Fitting a minibinder to an AbrB/MazE/SpoVT family protein

How do you hold on to a surface that is greasy in the middle and charged around the edges? That was the problem posed by this AbrB/MazE/SpoVT family DNA-binding domain-containing protein from Bacillota. The site combined a helix rich in alanine, isoleucine and glycine with an acidic tail and neighbouring strands.

The target sequence: MINPPGKFAAMVKIGEKGQIVIPKEARELLGVGPGDTVLVLCDREQGLAIPSPERTAAIYEAIFGAGRGEEE

The starting binder, 81 residues long: SEDEEEELLKIGALVREIKKKFKKGGDDPEGRKEIRKLIKKAKKLIKKELKKSDENKIKIALRILKGMLDKVEKKIDELEQ

The two are predicted to dock like this:
């Protein structure tokens, strides 16, 4: 078994429209499924990250709450 | 961790305050002085958290917040030319 418990790695292909299929094992580890919304973070140095649902609310509020400051 | 998330929320709130103050008072030299002080404080907090964190999602969020501060600072610099 290549993956330690609670860990997962796979190669996925980017489709013609920029889409990726999140592997089933990854979806099960995160507890996400069809219709769910995920936060996608990207930075040139750090790469791409999708936080677990438990961590998303704080990260989302920090970033998008900060952005709303000029609307007030 | 919970500690990292709480600090990230605190920094986000400070960036939000900075952007709000810039919209309301960026035309006033005293307002810009206060905003620069807040930007310096926020950047120090971001730098501290970047050294502590080893989680990519936290690091990316911190860098996004720093970018928002850099944008406000650039606008202030342009107003004071």
């Amino acid at each position: 078994m290549i993956n330690p418990p609670g860990k997962f790695a796979a190669m996925v292909k980017i489709g013609e429209k920029g889409q990726i299929v999140i592997p089933k094992e990854a979806r099960e580890l995160l507890g996400v499924g069809p219709g769910d919304t995920v936060l996608v973070l990207c930075d040139r140095e750090q790469g791409l990250a999708i936080p677990s649902p438990e961590r998303t609310a704080a990260i989302y509020e920090a970033i998008f709450g900060a952005g709303r400051g000029e609307e007030e | 961790s919970e500690d990292e998330e709480e600090e990230l929320l605190k920094i986000g709130a400070l960036v939000r305050e900075i952007k709000k103050k810039f919209k309301k008072g960026g035309d006033d030299p005293e307002g810009r002085k206060e905003i620069r002080k807040l930007i310096k404080k926020a950047k120090k907090l971001i730098k501290k958290e970047l050294k502590k964190s080893d989680e990519n999602k936290i690091k990316i969020a911190l860098r996004i917040l720093k970018g928002m501060l850099d944008k406000v600072e650039k606008k202030i610099d342009e107003l004071e030319q």

The binder laid its first and third helices against this site, and each step tried one or more swaps on the incumbent, the best design so far. Every structure and outcome here was computed, and none was confirmed by experiment.

The first step combined E5L, E55W and I58R, for a large predicted loss. Binder E5 and E55 had both formed salt bridges with target R55, while binder I58 rested against target I59. The variant could not be placed reliably. Removing two acids and adding an arginine near R55 may have been unfavorable, though no swap could be blamed individually.

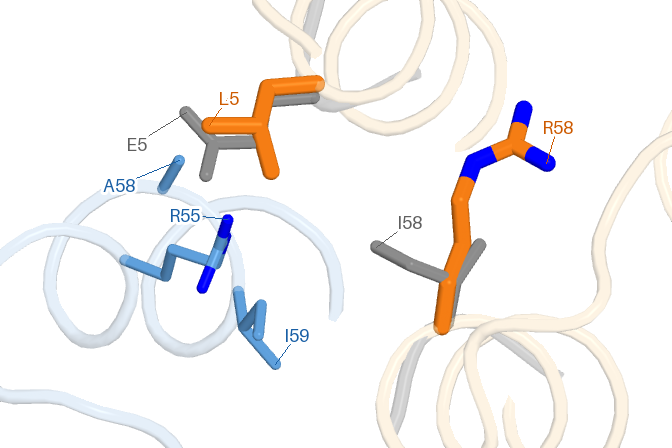
E5L and I58R near target R55, A58 and I59, with old side chains gray, new ones orange and target residues blue. Here and below, any dashes link polar atoms that lie close in one sampled model; only those that persist from model to model count as bonds in the text.

Next came R16M, K59F and L65F, and the predicted loss was again large. Binder R16 had bridged to target E61 and E72, which methionine could not do. Binder K59 had touched target Q46, and binder L65 only grazed the target helix. The new arrangement was too uncertain to read.

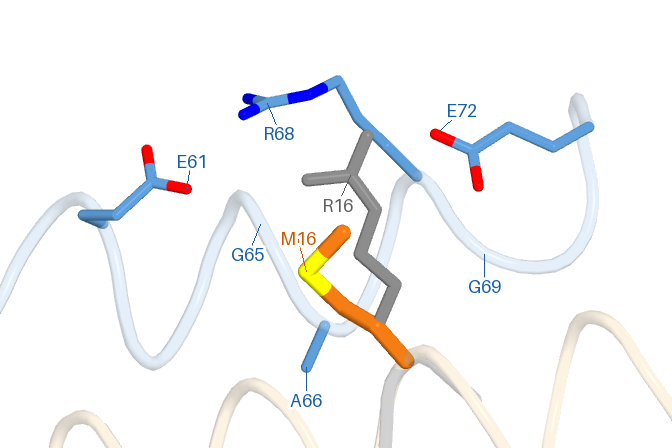
R16M, laid onto the earlier design's pose, near target E61, G65, A66 and E72.

R16I on its own brought a large predicted loss, with no dependable binding geometry. Arginine had stretched along target G65, A66 and G69 while offering its charge to the glutamates. A short, branched isoleucine presumably lacked both the reach and the charge.

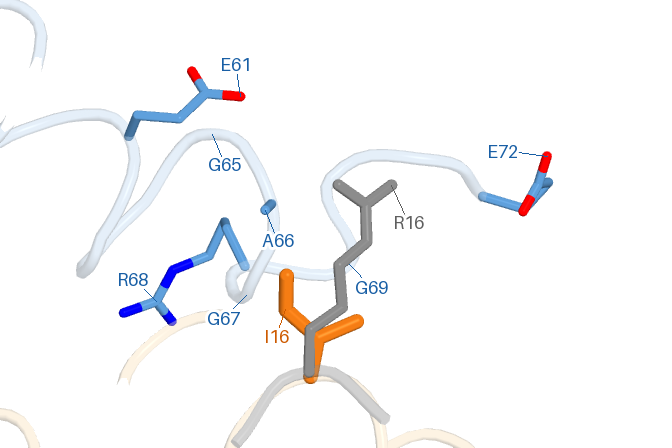
R16I near target E61, G65, A66, G69 and E72.

With L8I, G12W and K57M, the prediction showed a large loss. Binder L8 had sat against target I59 and A62, and binder K57 against target P51, R55 and I59. Binder G12 skimmed target A62 and A66, so tryptophan may have found no room there, but the model settled on no clear complex.

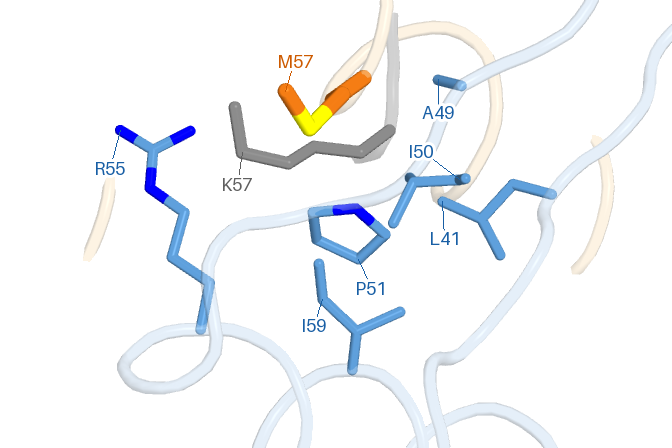
K57M near target P51, R55 and I59.

The step with K19L, K24R and M68F gave a predicted gain. Binder L19 kept the contacts with target G69 and E70 but gave up lysine's salt bridge, and binder K71 now paired with E70. Binder R24 hydrogen-bonded to the backbone of target E72, which lysine had hardly reached. Binder F68 covered target A66 and G67 without methionine's contact to target I63, and binder R16 lost its bridge to target E61. Better anchoring of the tail may have helped, and all three swaps entered the incumbent.

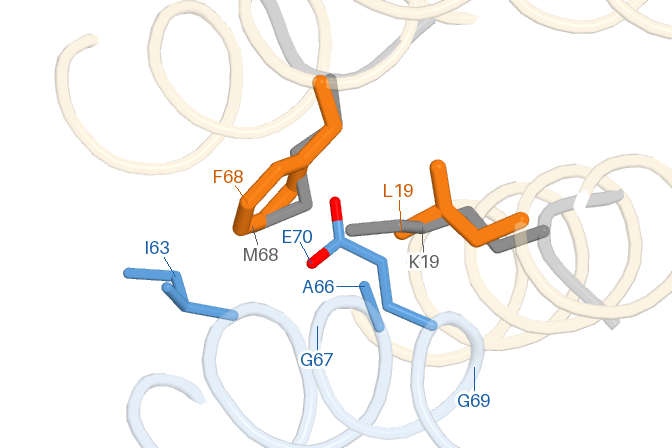
K19L and M68F near target I63, A66, G67, G69 and E70.

L8F, E55A and F68L followed, at a large predicted loss. They put a ring against target I59 and A62, removed an acid from target R55, and shrank the side chain over target A66 and G67. Without a trustworthy model of the complex, these effects could not be separated.

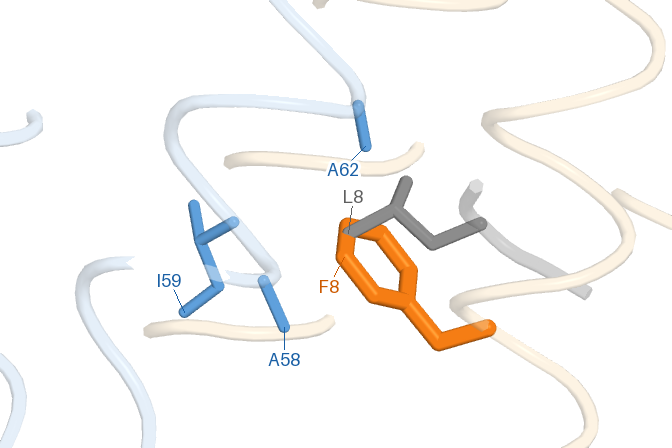
L8F near target A58, I59 and A62.

E5I alone left the prediction essentially unchanged. Glutamate had bridged to target R55 and touched target A58, whereas isoleucine simply leaned on R55, and binder R16 regained its bridge to target E61. The acid at binder position 5 seemed dispensable, but the incumbent stayed.

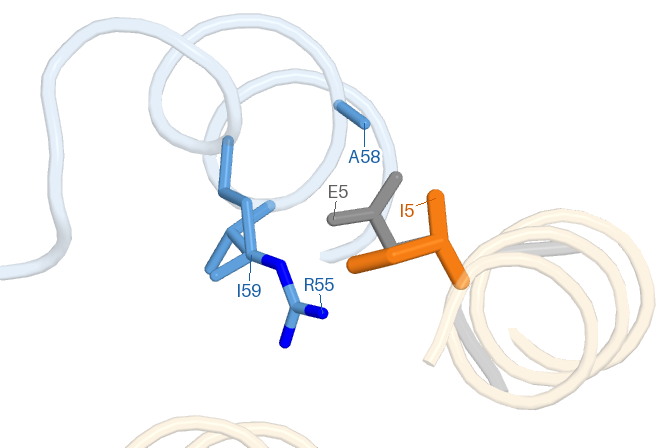
E5I near target R55, A58 and I59.

A large predicted loss came with L8W, K20R and L65M. Binder K20 had lain against target G69 and E72, with a backbone hydrogen bond to G69, and binder L65 was marginal. Tryptophan may have crowded target I59 and A62 where leucine had fitted, although the complex was too uncertain to show it.

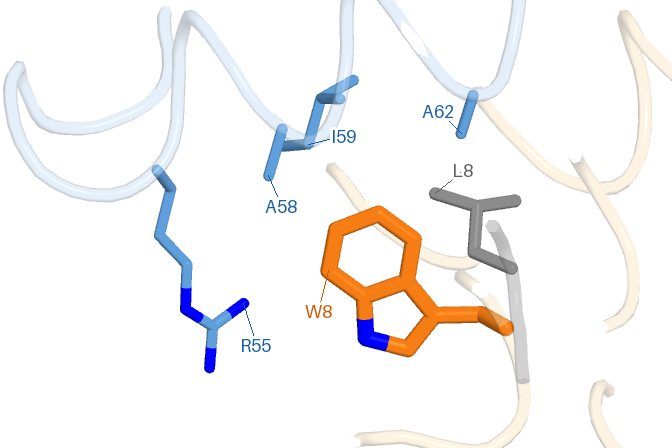
L8W near target R55, A58, I59 and A62.

R16K, L19F and K20I together produced a large predicted loss and no credible placement. All three binder positions had faced the end of the target helix or its tail. Lysine kept the charge at 16 but shortened the reach toward target E72, while isoleucine removed a nearby positive charge. Either might have mattered.

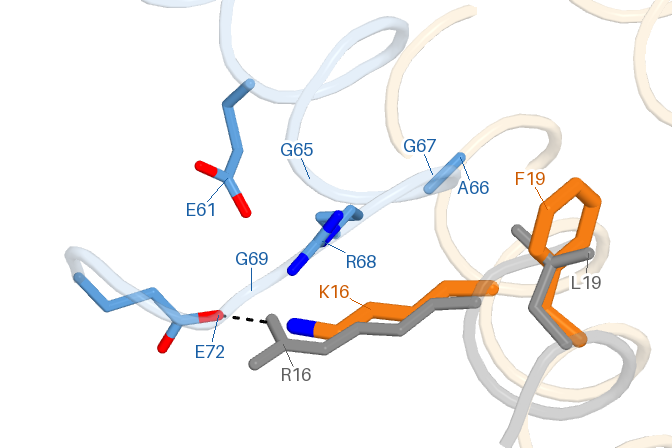
R16K and L19F near target G65, A66, G69 and E72.

For E5W, R16Q and F68L, the predicted loss was also large, and the binder's position was unresolved. Glutamine could not replace the salt bridge from binder R16 to target E72, which fitted the R16I result. The bulk added by target R55 and the ring removed from target A66 and G67 were further suspects.

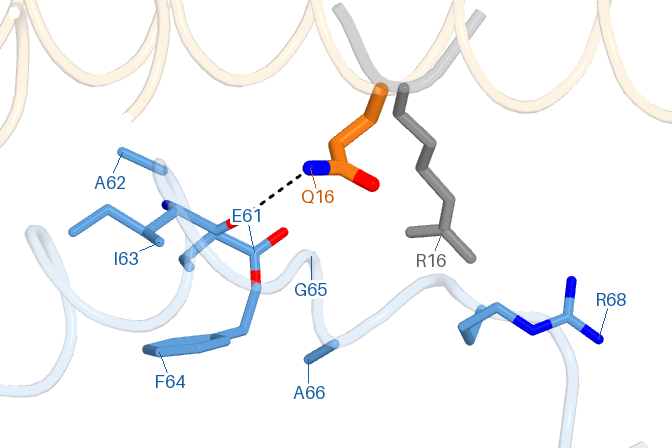
R16Q near target E61, G65, A66 and R68.

Then E5Q, L9F and R16M led to a large predicted loss. Binder L9 had nestled against target A58, E61 and A62, perhaps too closely for a ring, and the other swaps removed bridges to target R55 and E72. No reliable new contacts emerged.

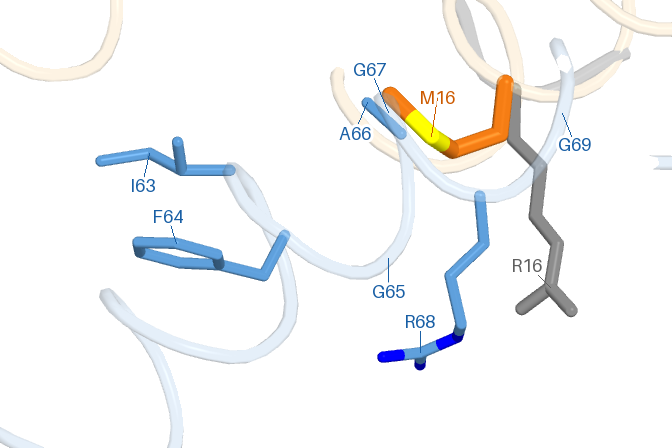
R16M, laid onto the earlier design's pose, near target G65, A66, R68 and G69.

E5I, L19F and D54K made no real difference to the prediction. Binder I5 again leaned on target R55, and binder position 54 had no steady contact with either side chain. Binder F19 added target A66 and G67 to leucine's contacts, while binder F68 traded G67 for target I63. The rings may have been sharing the same surface, and none of these swaps was kept.

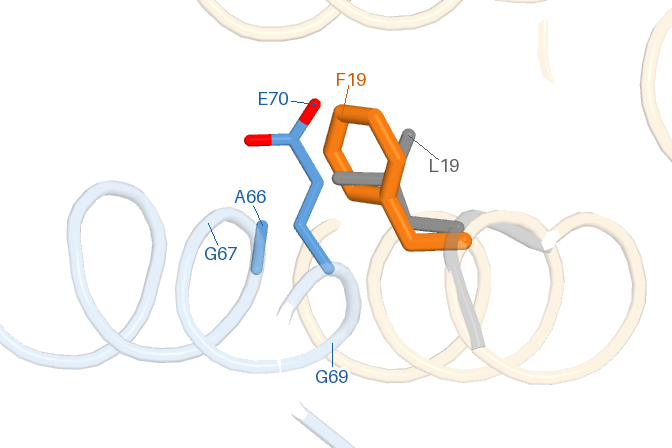
L19F near target A66, G67, G69 and E70.

Reversing an earlier swap with F68M left the prediction about level. Methionine touched target I63 instead of A66 and G67, and binder K71 lost its bridge to target E70. F68 stayed, but the tie suggested that the earlier gain owed more to K19L, K24R or both.

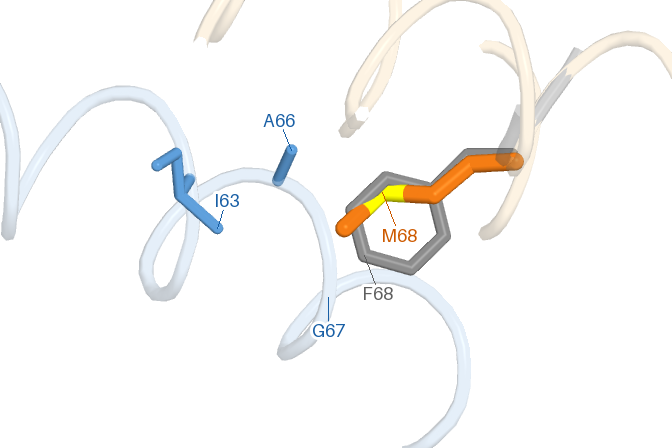
F68M near target I63, A66 and G67.

The combination of E5I, K23R and N56L yielded a predicted gain. Binder N56 had only brushed target Q46, whereas leucine settled against Q46 and A49 on the target strands. Binder R23 lay along target E71 and E72, where lysine had hydrogen-bonded to the backbone of target E70. Binder I5 replaced a salt bridge to target R55 with simple contact. Since E5I alone had been neutral, the other two swaps were the likelier contributors, and all three joined the incumbent.

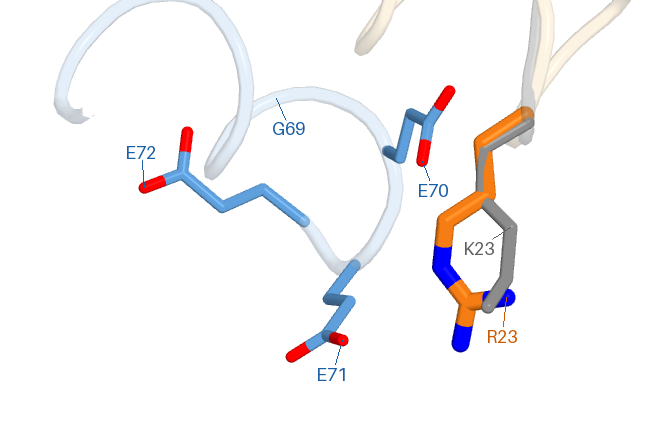
K23R near target G69, E70, E71 and E72.

R23V, R63L and L65R resulted in a large predicted loss. Binder R63 had bridged to target D43 and E45, and binder R23 had followed the acidic tail. Removing both charges, and adding one beside target A62, I63 and A66, plausibly mismatched the surface, though no firm structure showed how.

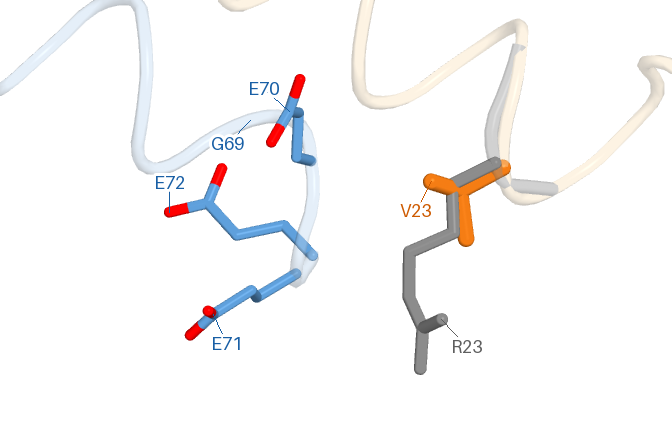
R23V, laid onto the earlier design's pose, near target G69, E70, E71 and E72.

E2D came out roughly even in the prediction. Binder E2 had scarcely reached target R55, and the shorter aspartate made no lasting contact, so little seemed to be at stake. The incumbent stood.

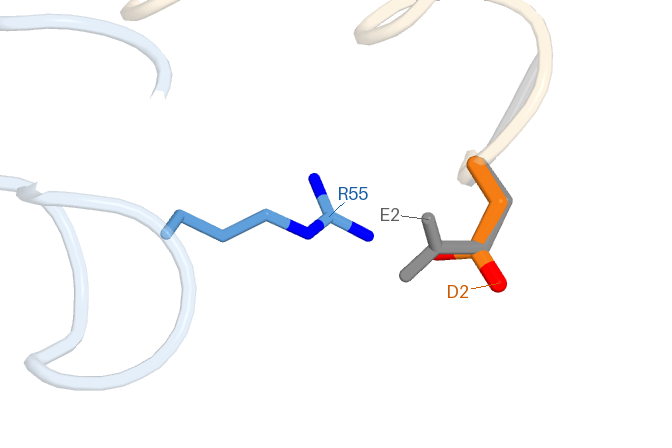
E2D near target R55.

K57A gave a predicted gain and was carried forward. Lysine had touched target P51, R55 and I59, while alanine kept only P51. Binder I5 picked up target A58, but binder I60 lost target C42, and binder R63 lost some contact with target E45. The contacts alone did not explain the gain. Removing a long, charged side chain from beside R55 and a greasy patch may have eased the fit.

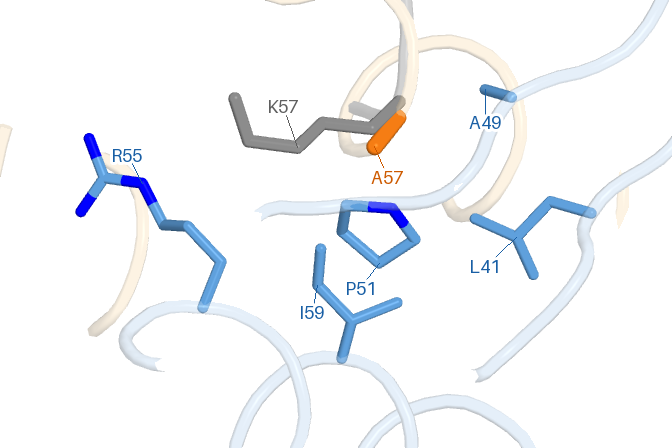
K57A near target L41, A49, P51, R55 and I59.

That design was the best overall, carrying E5I, K19L, K23R, K24R, N56L, K57A and M68F. It represented a large predicted gain over the start, with a confidently modelled interface.

The final sequence: SEDEIEELLKIGALVREILKKFRRGGDDPEGRKEIRKLIKKAKKLIKKELKKSDELAIKIALRILKGFLDKVEKKIDELEQ

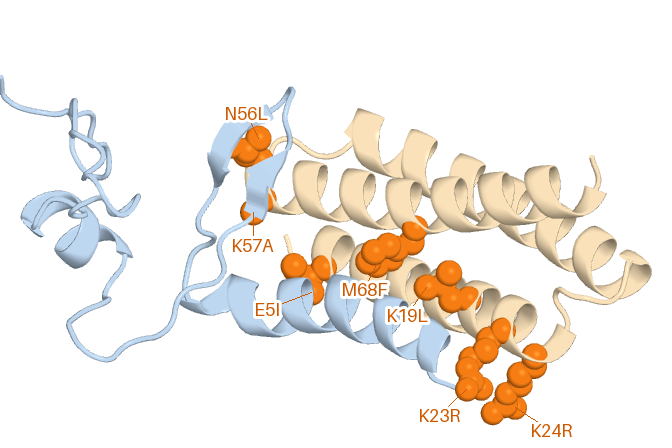
The final complex, with the target pale blue, the binder pale orange and side chains that differ from the start as orange spheres.

So what did this target want? The predictions favored a nonpolar core, with binder L8, L9, V15, A61, I64 and F68 against the target helix, and binder L56 and I60 against the strands. They preferred alanine to lysine at binder position 57, and accepted either glutamate or isoleucine at 5, leucine or phenylalanine at 19, and methionine or phenylalanine at 68.

Around that core, they favored complementary charges. Binder R16, K20, R23, R24 and K71 met the acidic tail, binder R63 paired with target D43 and E45, and binder E55 paired with target R55. Above all, they argued against replacing R16, since every variant that did so showed a large predicted loss. They also discouraged aromatic bulk at binder positions 8, 9 and 12, and stripping the charge from 55 or 63, although those warnings rested only on swaps made in combination.